The target is an allene oxide cyclase barrel-like domain-containing protein from Streptosporangiaceae.

Target sequence: MASLLNSLIDNISIDLGESFLITEMTNGEITGDPGPGDIPPNGNPDIRVGPSGLLLTSRVDQGDKHFVRYELWDACPDAPGFWDEIWTGELHIDSGTIAIAEWNSWSEPKDFAVFDLGEAGLTWPIRVLTKVMSNTEEPDFPEDVFMVQLYRLQLWRAPATEAAR

Starting minibinder sequence: HELNDEERVDVGFLEYVAGYFVDKYLKKNEASEEKLREVIRKILIQIAKKYGLDFVDDKLIEELVDKLMEKVREARQ

Here is the predicted structure of the unmutated complex.
Amino acid sequence: MASLLNSLIDNISIDLGESFLITEMTNGEITGDPGPGDIPPNGNPDIRVGPSGLLLTSRVDQGDKHFVRYELWDACPDAPGFWDEIWTGELHIDSGTIAIAEWNSWSEPKDFAVFDLGEAGLTWPIRVLTKVMSNTEEPDFPEDVFMVQLYRLQLWRAPATEAAR
Amino acid sequence: HELNDEERVDVGFLEYVAGYFVDKYLKKNEASEEKLREVIRKILIQIAKKYGLDFVDDKLIEELVDKLMEKVREARQ
């Protein structure tokens, strides 16, 4: 049974069709290679994957919040229900730290929280899930303020047979 | 009942996302505190339902409503 070791929640505001990075960060600088020119996995336009980072593309409008929930597990957790899985694979993170980074943003710099994986130089299995939330069922809310996108990134330790390397 | 580590993360995420919806509502509405509590409660219940957070009971919902209302009061002075 997998156990949750750590978690972190952060956010970025971007517009429909724009993208942001979740990628390797070292000493406050982007050091990862998200591979933004690569073909989306399985033709999924929501995500592009590089060796040490992800490029995520917004499904929601009007510069709304995109929430990222990082989870570190000691083994592969069960896939949660109620979420759309958009990719499962591996990232190699030499620094042991990842964060949100802007991709073609015109906004002012923002300090994004750094998620510490607890060890450098590892390849991490990862599951990326997403969900869009809307207030269309709540008549008291303005229609254009409730469309947000949520991401859940589950990273875990690779099976012990890889640890010998 | 004490929340386990996974439930604590779920509750933190629920509060974080609901807080954003509350901020959006406040910027476009000057409702009474009674109305705001009702709206916040509905938001939390809907989010908990959408994520399948069955452990979130009425008591936890009201605790979260209280926390979010404190942020509203601070914003209104």
């Amino acid at each position: 049974m997998a156990s949750l070791l750590n978690s972190l929640i952060d956010n970025i505001s971007i517009d429909l069709g724009e993208s942001f990075l979740i990628t390797e960060m070292t000493n406050g600088e982007i050091t990862g290679d998200p591979g933004p020119g690569d073909i989306p996995p399985n033709g999924n336009p929501d995500i592009r994957v590089g060796p040490s980072g992800l490029l995520l593309t917004s499904r929601v409008d009007q510069g709304d919040k995109h929430f990222v929930r990082y989870e570190l597990w000691d083994a592969c957790p069960d896939a949660p229900g109620f979420w759309d899985e958009i990719w499962t694979g591996e990232l190699h993170i030499d620094s042991g730290t990842i964060a949100i980074a802007e991709w073609n943003s015109w906004s002012e710099p923002k300090d994004f929280a750094v998620f510490d994986l607890g060890e450098a130089g590892l390849t991490w299995p990862i599951r990326v899930l997403t969900k869009v939330m809307s207030n269309t069922e709540e008549p008291d809310f303005p229609e254009d303020v409730f469309m947000v996108q949520l991401y859940r990134l589950q990273l875990w330790r690779a099976p012990a047979t890889e640890a010998a390397r | 009942h004490e929340l386990n580590d996974e439930e604590r993360v779920d509750v933190g995420f629920l509060e974080y996302v609901a807080g954003y919806f509350v901020d959006k509502y406040l910027k476009k509405n000057e409702a009474s505190e009674e109305k705001l509590r009702e709206v916040i409660r509905k938001i939390l219940i809907q989010i908990a339902k959408k994520y399948g957070l069955d452990f979130v009971d009425d008591k936890l919902i009201e605790e979260l409503v209280d926390k979010l209302m404190e942020k509203v009061r601070e914003a209104r002075q």

All structures and binding effects described here are computed predictions, untested by experiment.

## Step 1: positions 12 and 21

Changing the binder's G to A at position 12 and F to I at position 21 gave a predicted gain. In helix 1, A12 only grazed the target's I9, as the glycine had. F21 had rested against target M133, F146 and V148, whereas the smaller I21 met F141. The binder's K50 also gained a salt bridge to target E138, while its K28 lost touch with P142. Alanine generally stabilizes helices better than glycine, but neither mutation could be credited alone. Both entered the parent sequence.

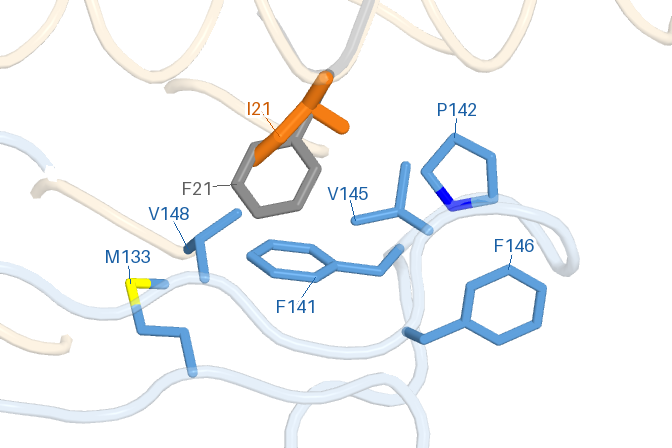
F to I at position 21 near target M133, F141, F146 and V148, with the old side chain gray, the new one orange and target residues blue. The close-ups each come from a single predicted structure, whose polar contacts are dashed; the discussion ignores those that don't recur across predictions.

## Step 2: positions 5 and 9

With D to Q at position 5 and V to E at position 9, the modelled interaction got weaker. Q5 hydrogen-bonded to the backbone of target L4. V9 had nestled against target L4, S7 and R69; E9 kept L4 and hydrogen-bonded to S7 and, through backbone, R69. The binder's E6 lost its salt bridge to target R152. Extra hydrogen bonds need not help, since polar groups must shed water to form them. Neither mutation was kept.

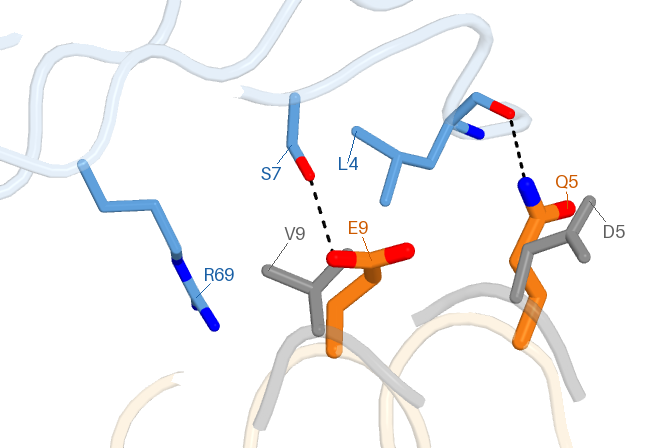
D to Q at position 5 and V to E at position 9, with target L4, S7 and R69.

## Step 3: position 9

The binder with V to G at position 9 was predicted to bind worse. Glycine lost valine's contacts with target L4 and S7 and scarcely reached R69. Binder E6 again lost its bridge to R152, although binder N29 gained a hydrogen bond to target D144. Removing the side chain may have left a gap or loosened helix 1, and valine stayed.

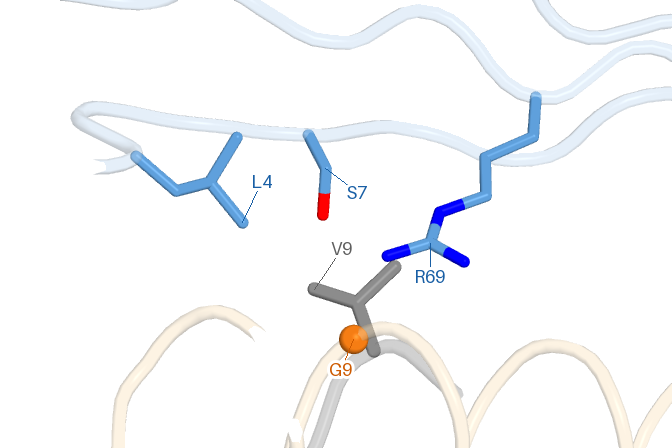
V to G at position 9, with target L4, S7 and R69.

## Step 4: position 50

After K to Q at position 50, the binder was predicted to bind more tightly. K50, in helix 2, had lain against target K131 and formed a salt bridge with E138. Q50 instead touched M133, made a backbone hydrogen bond with K131 and hydrogen-bonded to the backbone of S134. A neutral amide may suit this strand better than a positive charge beside K131, even at the price of a salt bridge. Q50 joined the parent sequence.

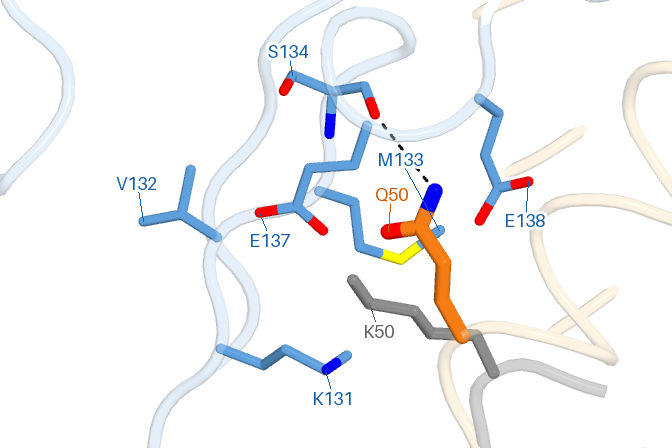
K to Q at position 50, with target K131, M133, S134 and E138.

## Step 5: position 9

V to G at position 9, now in the parent sequence carrying Q50, produced a large predicted loss. Valine's contacts with target S7 and R69 dwindled to a faint touch on R69. No other contact was lost, which suggested a local cause such as poorer packing or a more flexible helix. The mutation was dropped.

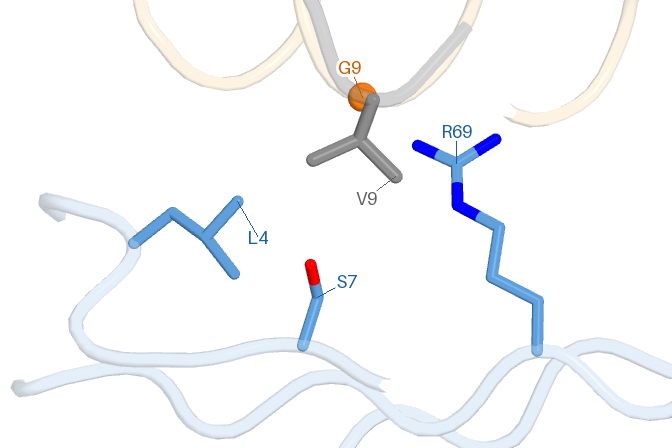
V to G at position 9, beside target L4, S7 and R69.

## Step 6: positions 10 and 50

Combining D to P at position 10 with Q to M at position 50 made the modelled interaction much weaker. The variant could not be placed reliably on the target, so its contacts were unknown. Proline cannot reproduce D10's salt bridge to target R69 and tends to break helices, while methionine lacks glutamine's hydrogen-bonding amide. Either could have contributed, and both were discarded.

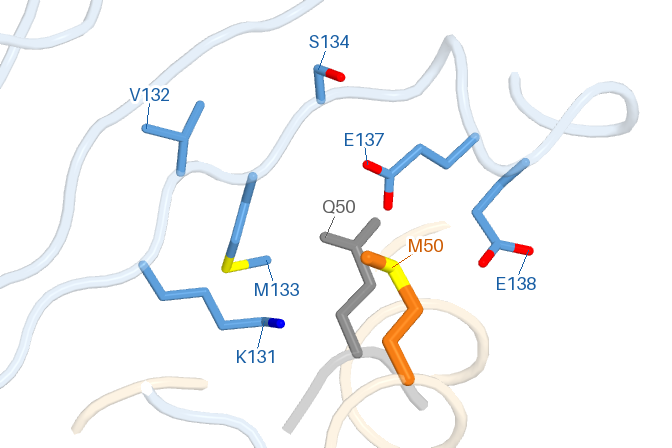
Q to M at position 50, with the variant laid onto the parent's pose near target K131, M133 and S134.

## Step 7: position 20

Y to E at position 20 left predicted binding about the same. Y20, in helix 1, had hydrogen-bonded to target D64 and lain across K65, F67 and V148. E20 retained F67 and formed a salt bridge with K65, which may have offset the lost ring contacts. The parent sequence kept tyrosine.

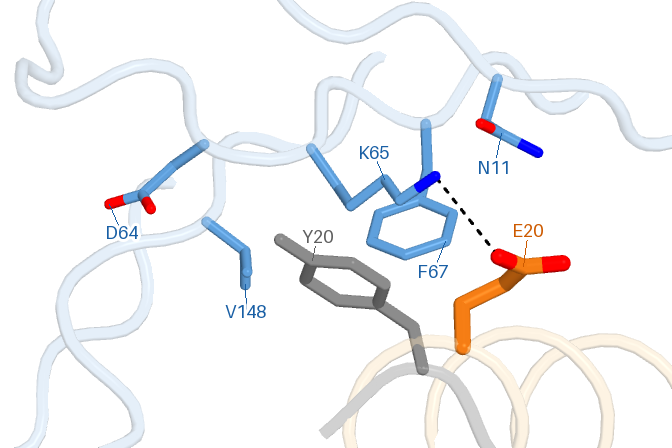
Y to E at position 20, with target D64, K65, F67 and V148.

## Step 8: position 4

No appreciable predicted change followed N to T at position 4. Neither side chain at this binder loop position made a lasting contact with the target, so there was probably little to gain or lose. Asparagine remained.

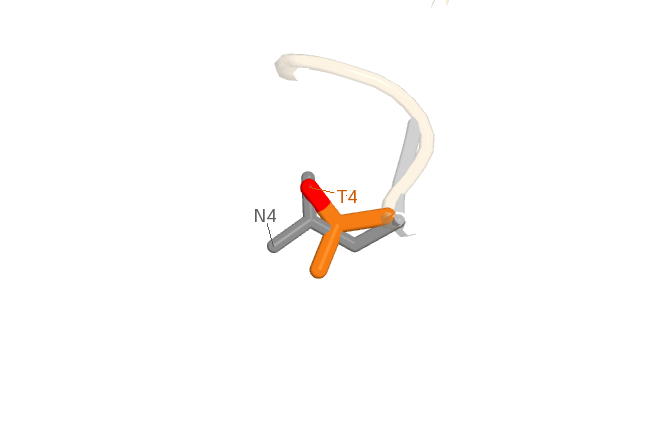
N to T at position 4, with no target residue close enough to be drawn.

## Step 9: position 9

With V to A at position 9, the binder was predicted to bind about equally well. A9 traded valine's packing against target S7 and R69 for a backbone hydrogen bond with R69, and binder K28 came to touch target D144. Binder E6 lost its bridge to R152 here too, so that loss alone was unlikely to explain steps 2 and 3. A small nonpolar side chain seemed sufficient where glycine was not. Valine was retained.

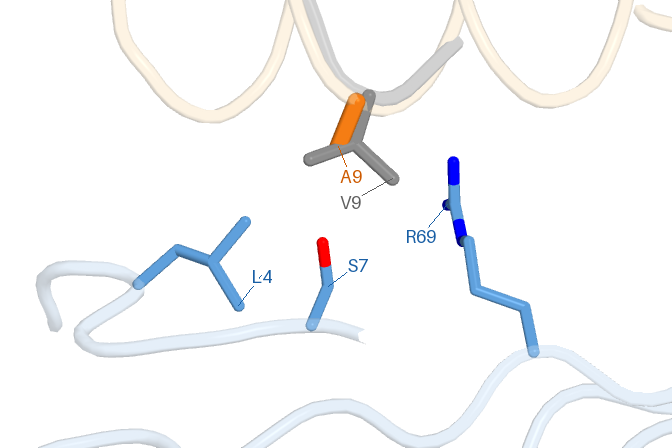
V to A at position 9, with target L4, S7 and R69.

## Step 10: position 6

E to Y at position 6 brought a large predicted loss. Near the start of helix 1, E6 had leaned on target W73 and paired with R152. Tyrosine still touched W73 but could not form the salt bridge, and binder Q50 lost its hydrogen bond to the target's S134 backbone. A bulky neutral ring apparently suited this spot poorly, and it was not kept.

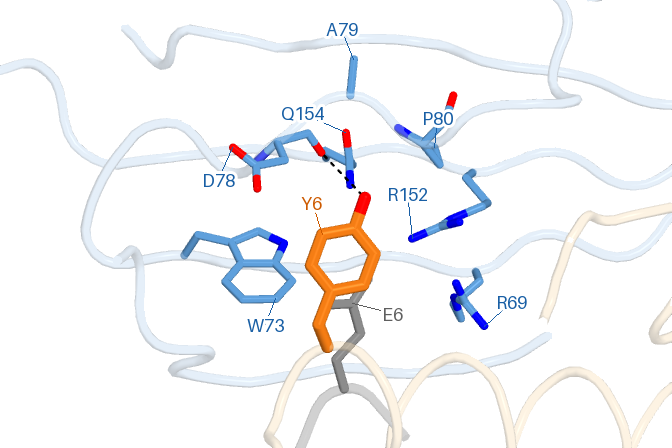
E to Y at position 6, with target R69, W73 and R152.

## Step 11: position 6

The binder carrying E to D at position 6 was predicted to bind far more weakly. Aspartate preserved the charge and the contact with target W73 but lost the bridge to R152, plausibly because it is one carbon shorter. Since step 9 had lost that bridge without a penalty, the contacts did not fully explain the drop. Glutamate stayed.

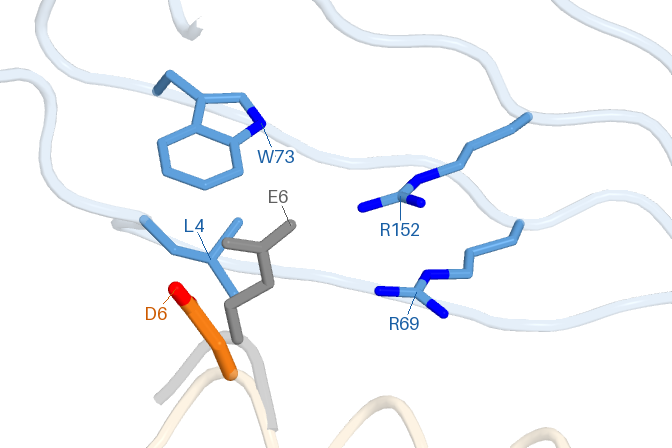
E to D at position 6, with target W73 and R152.

## Step 12: position 46

The modelled interaction was essentially unchanged by Q to N at position 46. The shorter amide in helix 2 touched target F141 instead of E138, and binder K24 gained contact with target D64. One loop contact seemed to serve as well as the other, and the parent sequence kept glutamine.

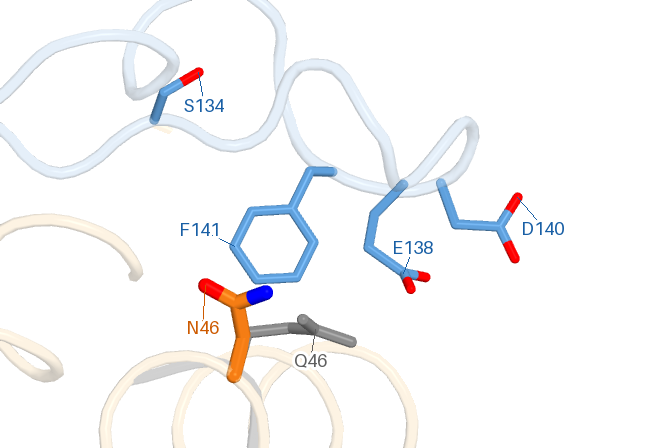
Q to N at position 46, with target E138 and F141.

## Step 13: position 51

Y to L at position 51 made the modelled interaction much stronger. Y51, in helix 2, had contacted target W83, K131, M133 and L150. Leucine gave up K131 but held the hydrophobic partners, and binder I47 gained contact with target F146. A compact side chain without a hydroxyl probably fitted this nonpolar patch better and may have let the helix settle closer. L51 was carried forward.

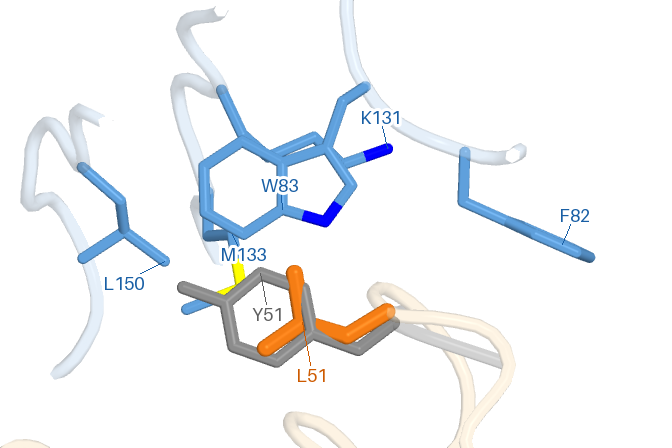
Y to L at position 51, with target W83, K131, M133 and L150.

## Step 14: positions 10 and 51

Together, D to W at position 10 and L to M at position 51 were predicted to make binding far worse. W10 replaced the salt bridge to target R69 with packing against R69, W83 and R152, while M51 kept M133 and L150 but lost W83. Binder Q46 gained a hydrogen bond to the S134 backbone, but binder E6, V9 and K24 lost their links to R152, S7 and D144, respectively. Tryptophan may have crowded the interface, though the two effects could not be separated. Both mutations were dropped.

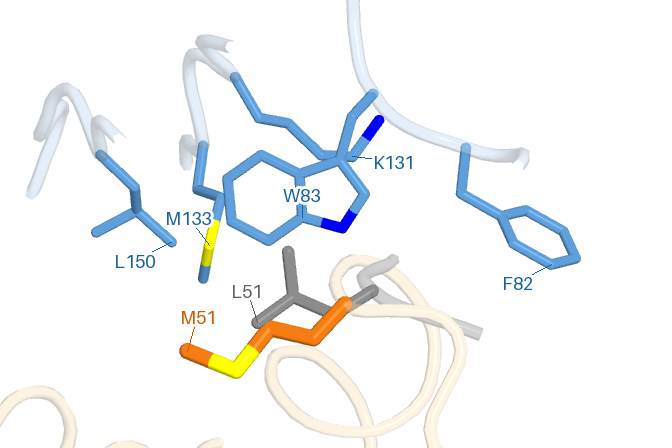
L to M at position 51, with target W83, M133 and L150.

## Step 15: positions 16 and 21

Y to T at position 16, paired with I to D at position 21, made little predicted difference. T16 still touched target F67 but lost tyrosine's contact with I9 and its hydrogen bond to N11. D21 lay against target V145 and F146, as I21 did in this parent sequence. Both helix 1 positions seemed tolerant, although opposing effects could have cancelled. Neither mutation was adopted.

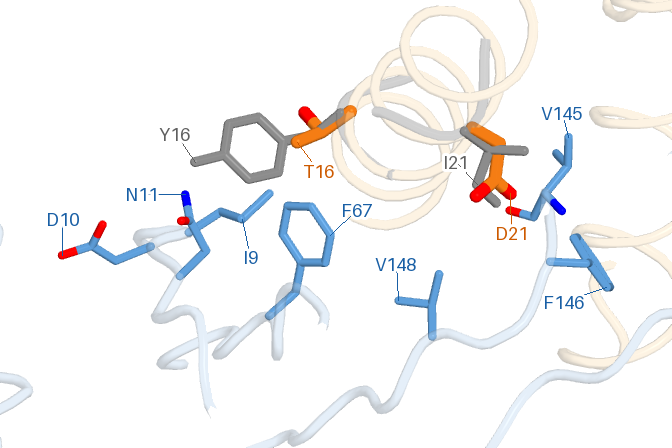
Y to T at position 16 and I to D at position 21, with target I9, N11, F67, V145 and F146.

## Step 16: positions 16 and 17

Y to F at position 16 with V to R at position 17 led to a large predicted loss. F16 kept target I9 and F67 but lost the hydrogen bond to N11. R17 reached M133 in addition to valine's partners, F67 and L150. Binder Y20 lost its D64 hydrogen bond and V148 contact, and binder K24 its hydrogen bond to D144. Because step 15 had tolerated losing the N11 bond, the likelier cause was a long, charged arginine among hydrophobic residues. The parent sequence was unchanged.

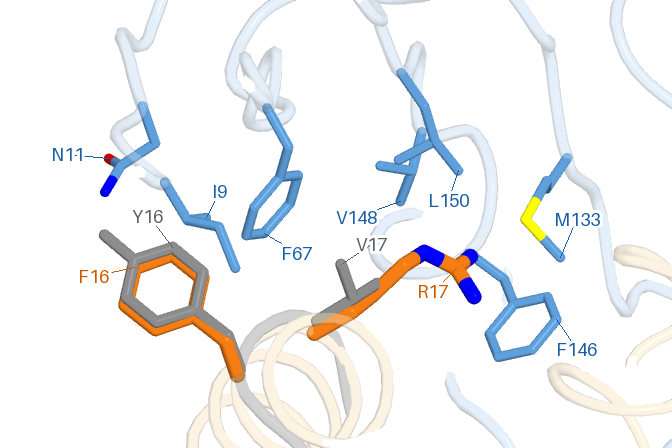
Y to F at position 16 and V to R at position 17, with target I9, N11, F67, M133 and L150.

## Step 17: positions 43 and 50

The variant with I to H at position 43 and Q to F at position 50 was predicted to bind more weakly. In helix 2, H43 touched target E138 rather than isoleucine's partner, F141. F50 lay along target K131, V132 and M133 without the backbone hydrogen bond to K131. Binder K24 shifted from target D144 and V145 to F146, which binder Q46 no longer touched. Lost hydrophobic contact at 43 or lost hydrogen bonding at 50 could have been responsible, and neither mutation was kept.

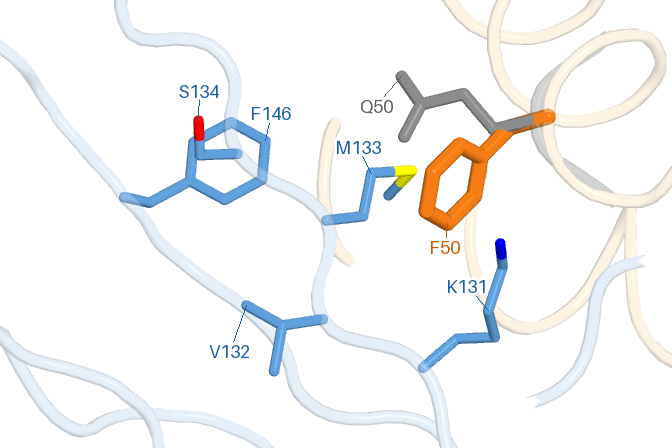
Q to F at position 50, with target K131, V132 and M133.

## Step 18: position 24

K to R at position 24 was roughly neutral for predicted binding. K24, in helix 1, had hydrogen-bonded to the backbone of target D144 and rested on V145. Arginine only brushed the target from D144 to M147, and binder I47 lost contact with F146. These contacts appeared dispensable, and lysine remained.

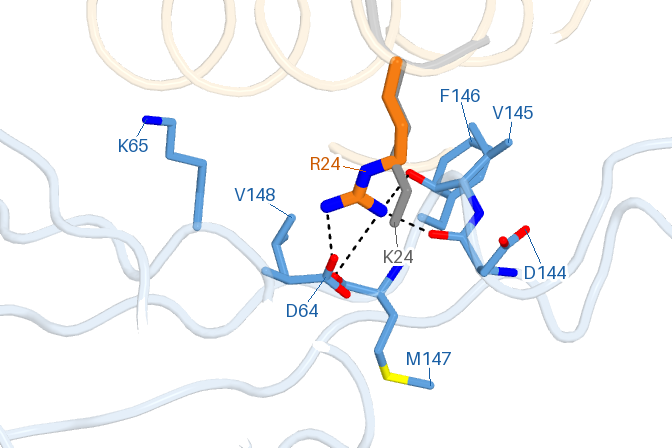
K to R at position 24, with target D144, V145, F146 and M147.

## The resulting design

The best design came from step 13 and was predicted to bind far better than the start. It carried G to A at position 12, F to I at position 21, K to Q at position 50 and Y to L at position 51, and its interface was modelled with confidence.

Final sequence: HELNDEERVDVAFLEYVAGYIVDKYLKKNEASEEKLREVIRKILIQIAKQLGLDFVDDKLIEELVDKLMEKVREARQ

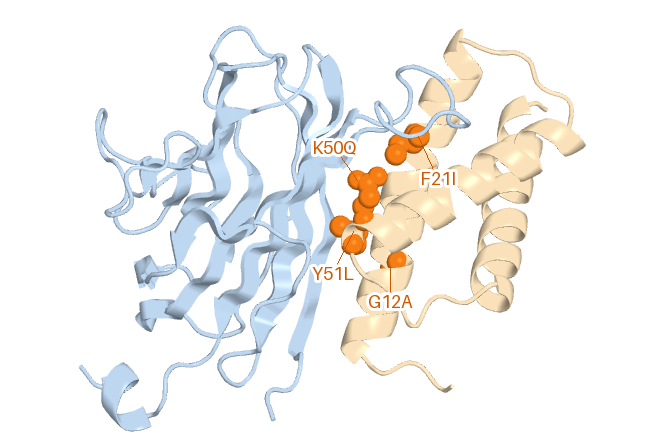
The final complex, with the target pale blue, the binder pale orange and side chains that differ from the start shown as orange spheres.

## What this target wants from a binder

The predictions favored nonpolar side chains over the target's F67, W83, M133 and L150, supplied by binder F13, V17, I47 and L51, with I43 against target F141. Leucine at 51 was the clearest improvement from a single mutation; positions 13 and 47 were never varied.

Around that core, the models preferred glutamate at binder position 6, facing target R152, valine or alanine at 9, and glutamine at 50 beside the K131 to S134 strand. Binder D10 paired with target R69, though it was never changed alone. Positions 4, 20, 24 and 46 each tolerated the substitution tried, as did 16 and 21 when changed together to T and D.

The predictions argued against glycine at 9 and against aspartate or tyrosine at 6. With less certainty, because each came with a second mutation, they also disfavored glutamate at 9, proline or tryptophan at 10, arginine at 17, histidine at 43, methionine or phenylalanine at 50 and methionine at 51.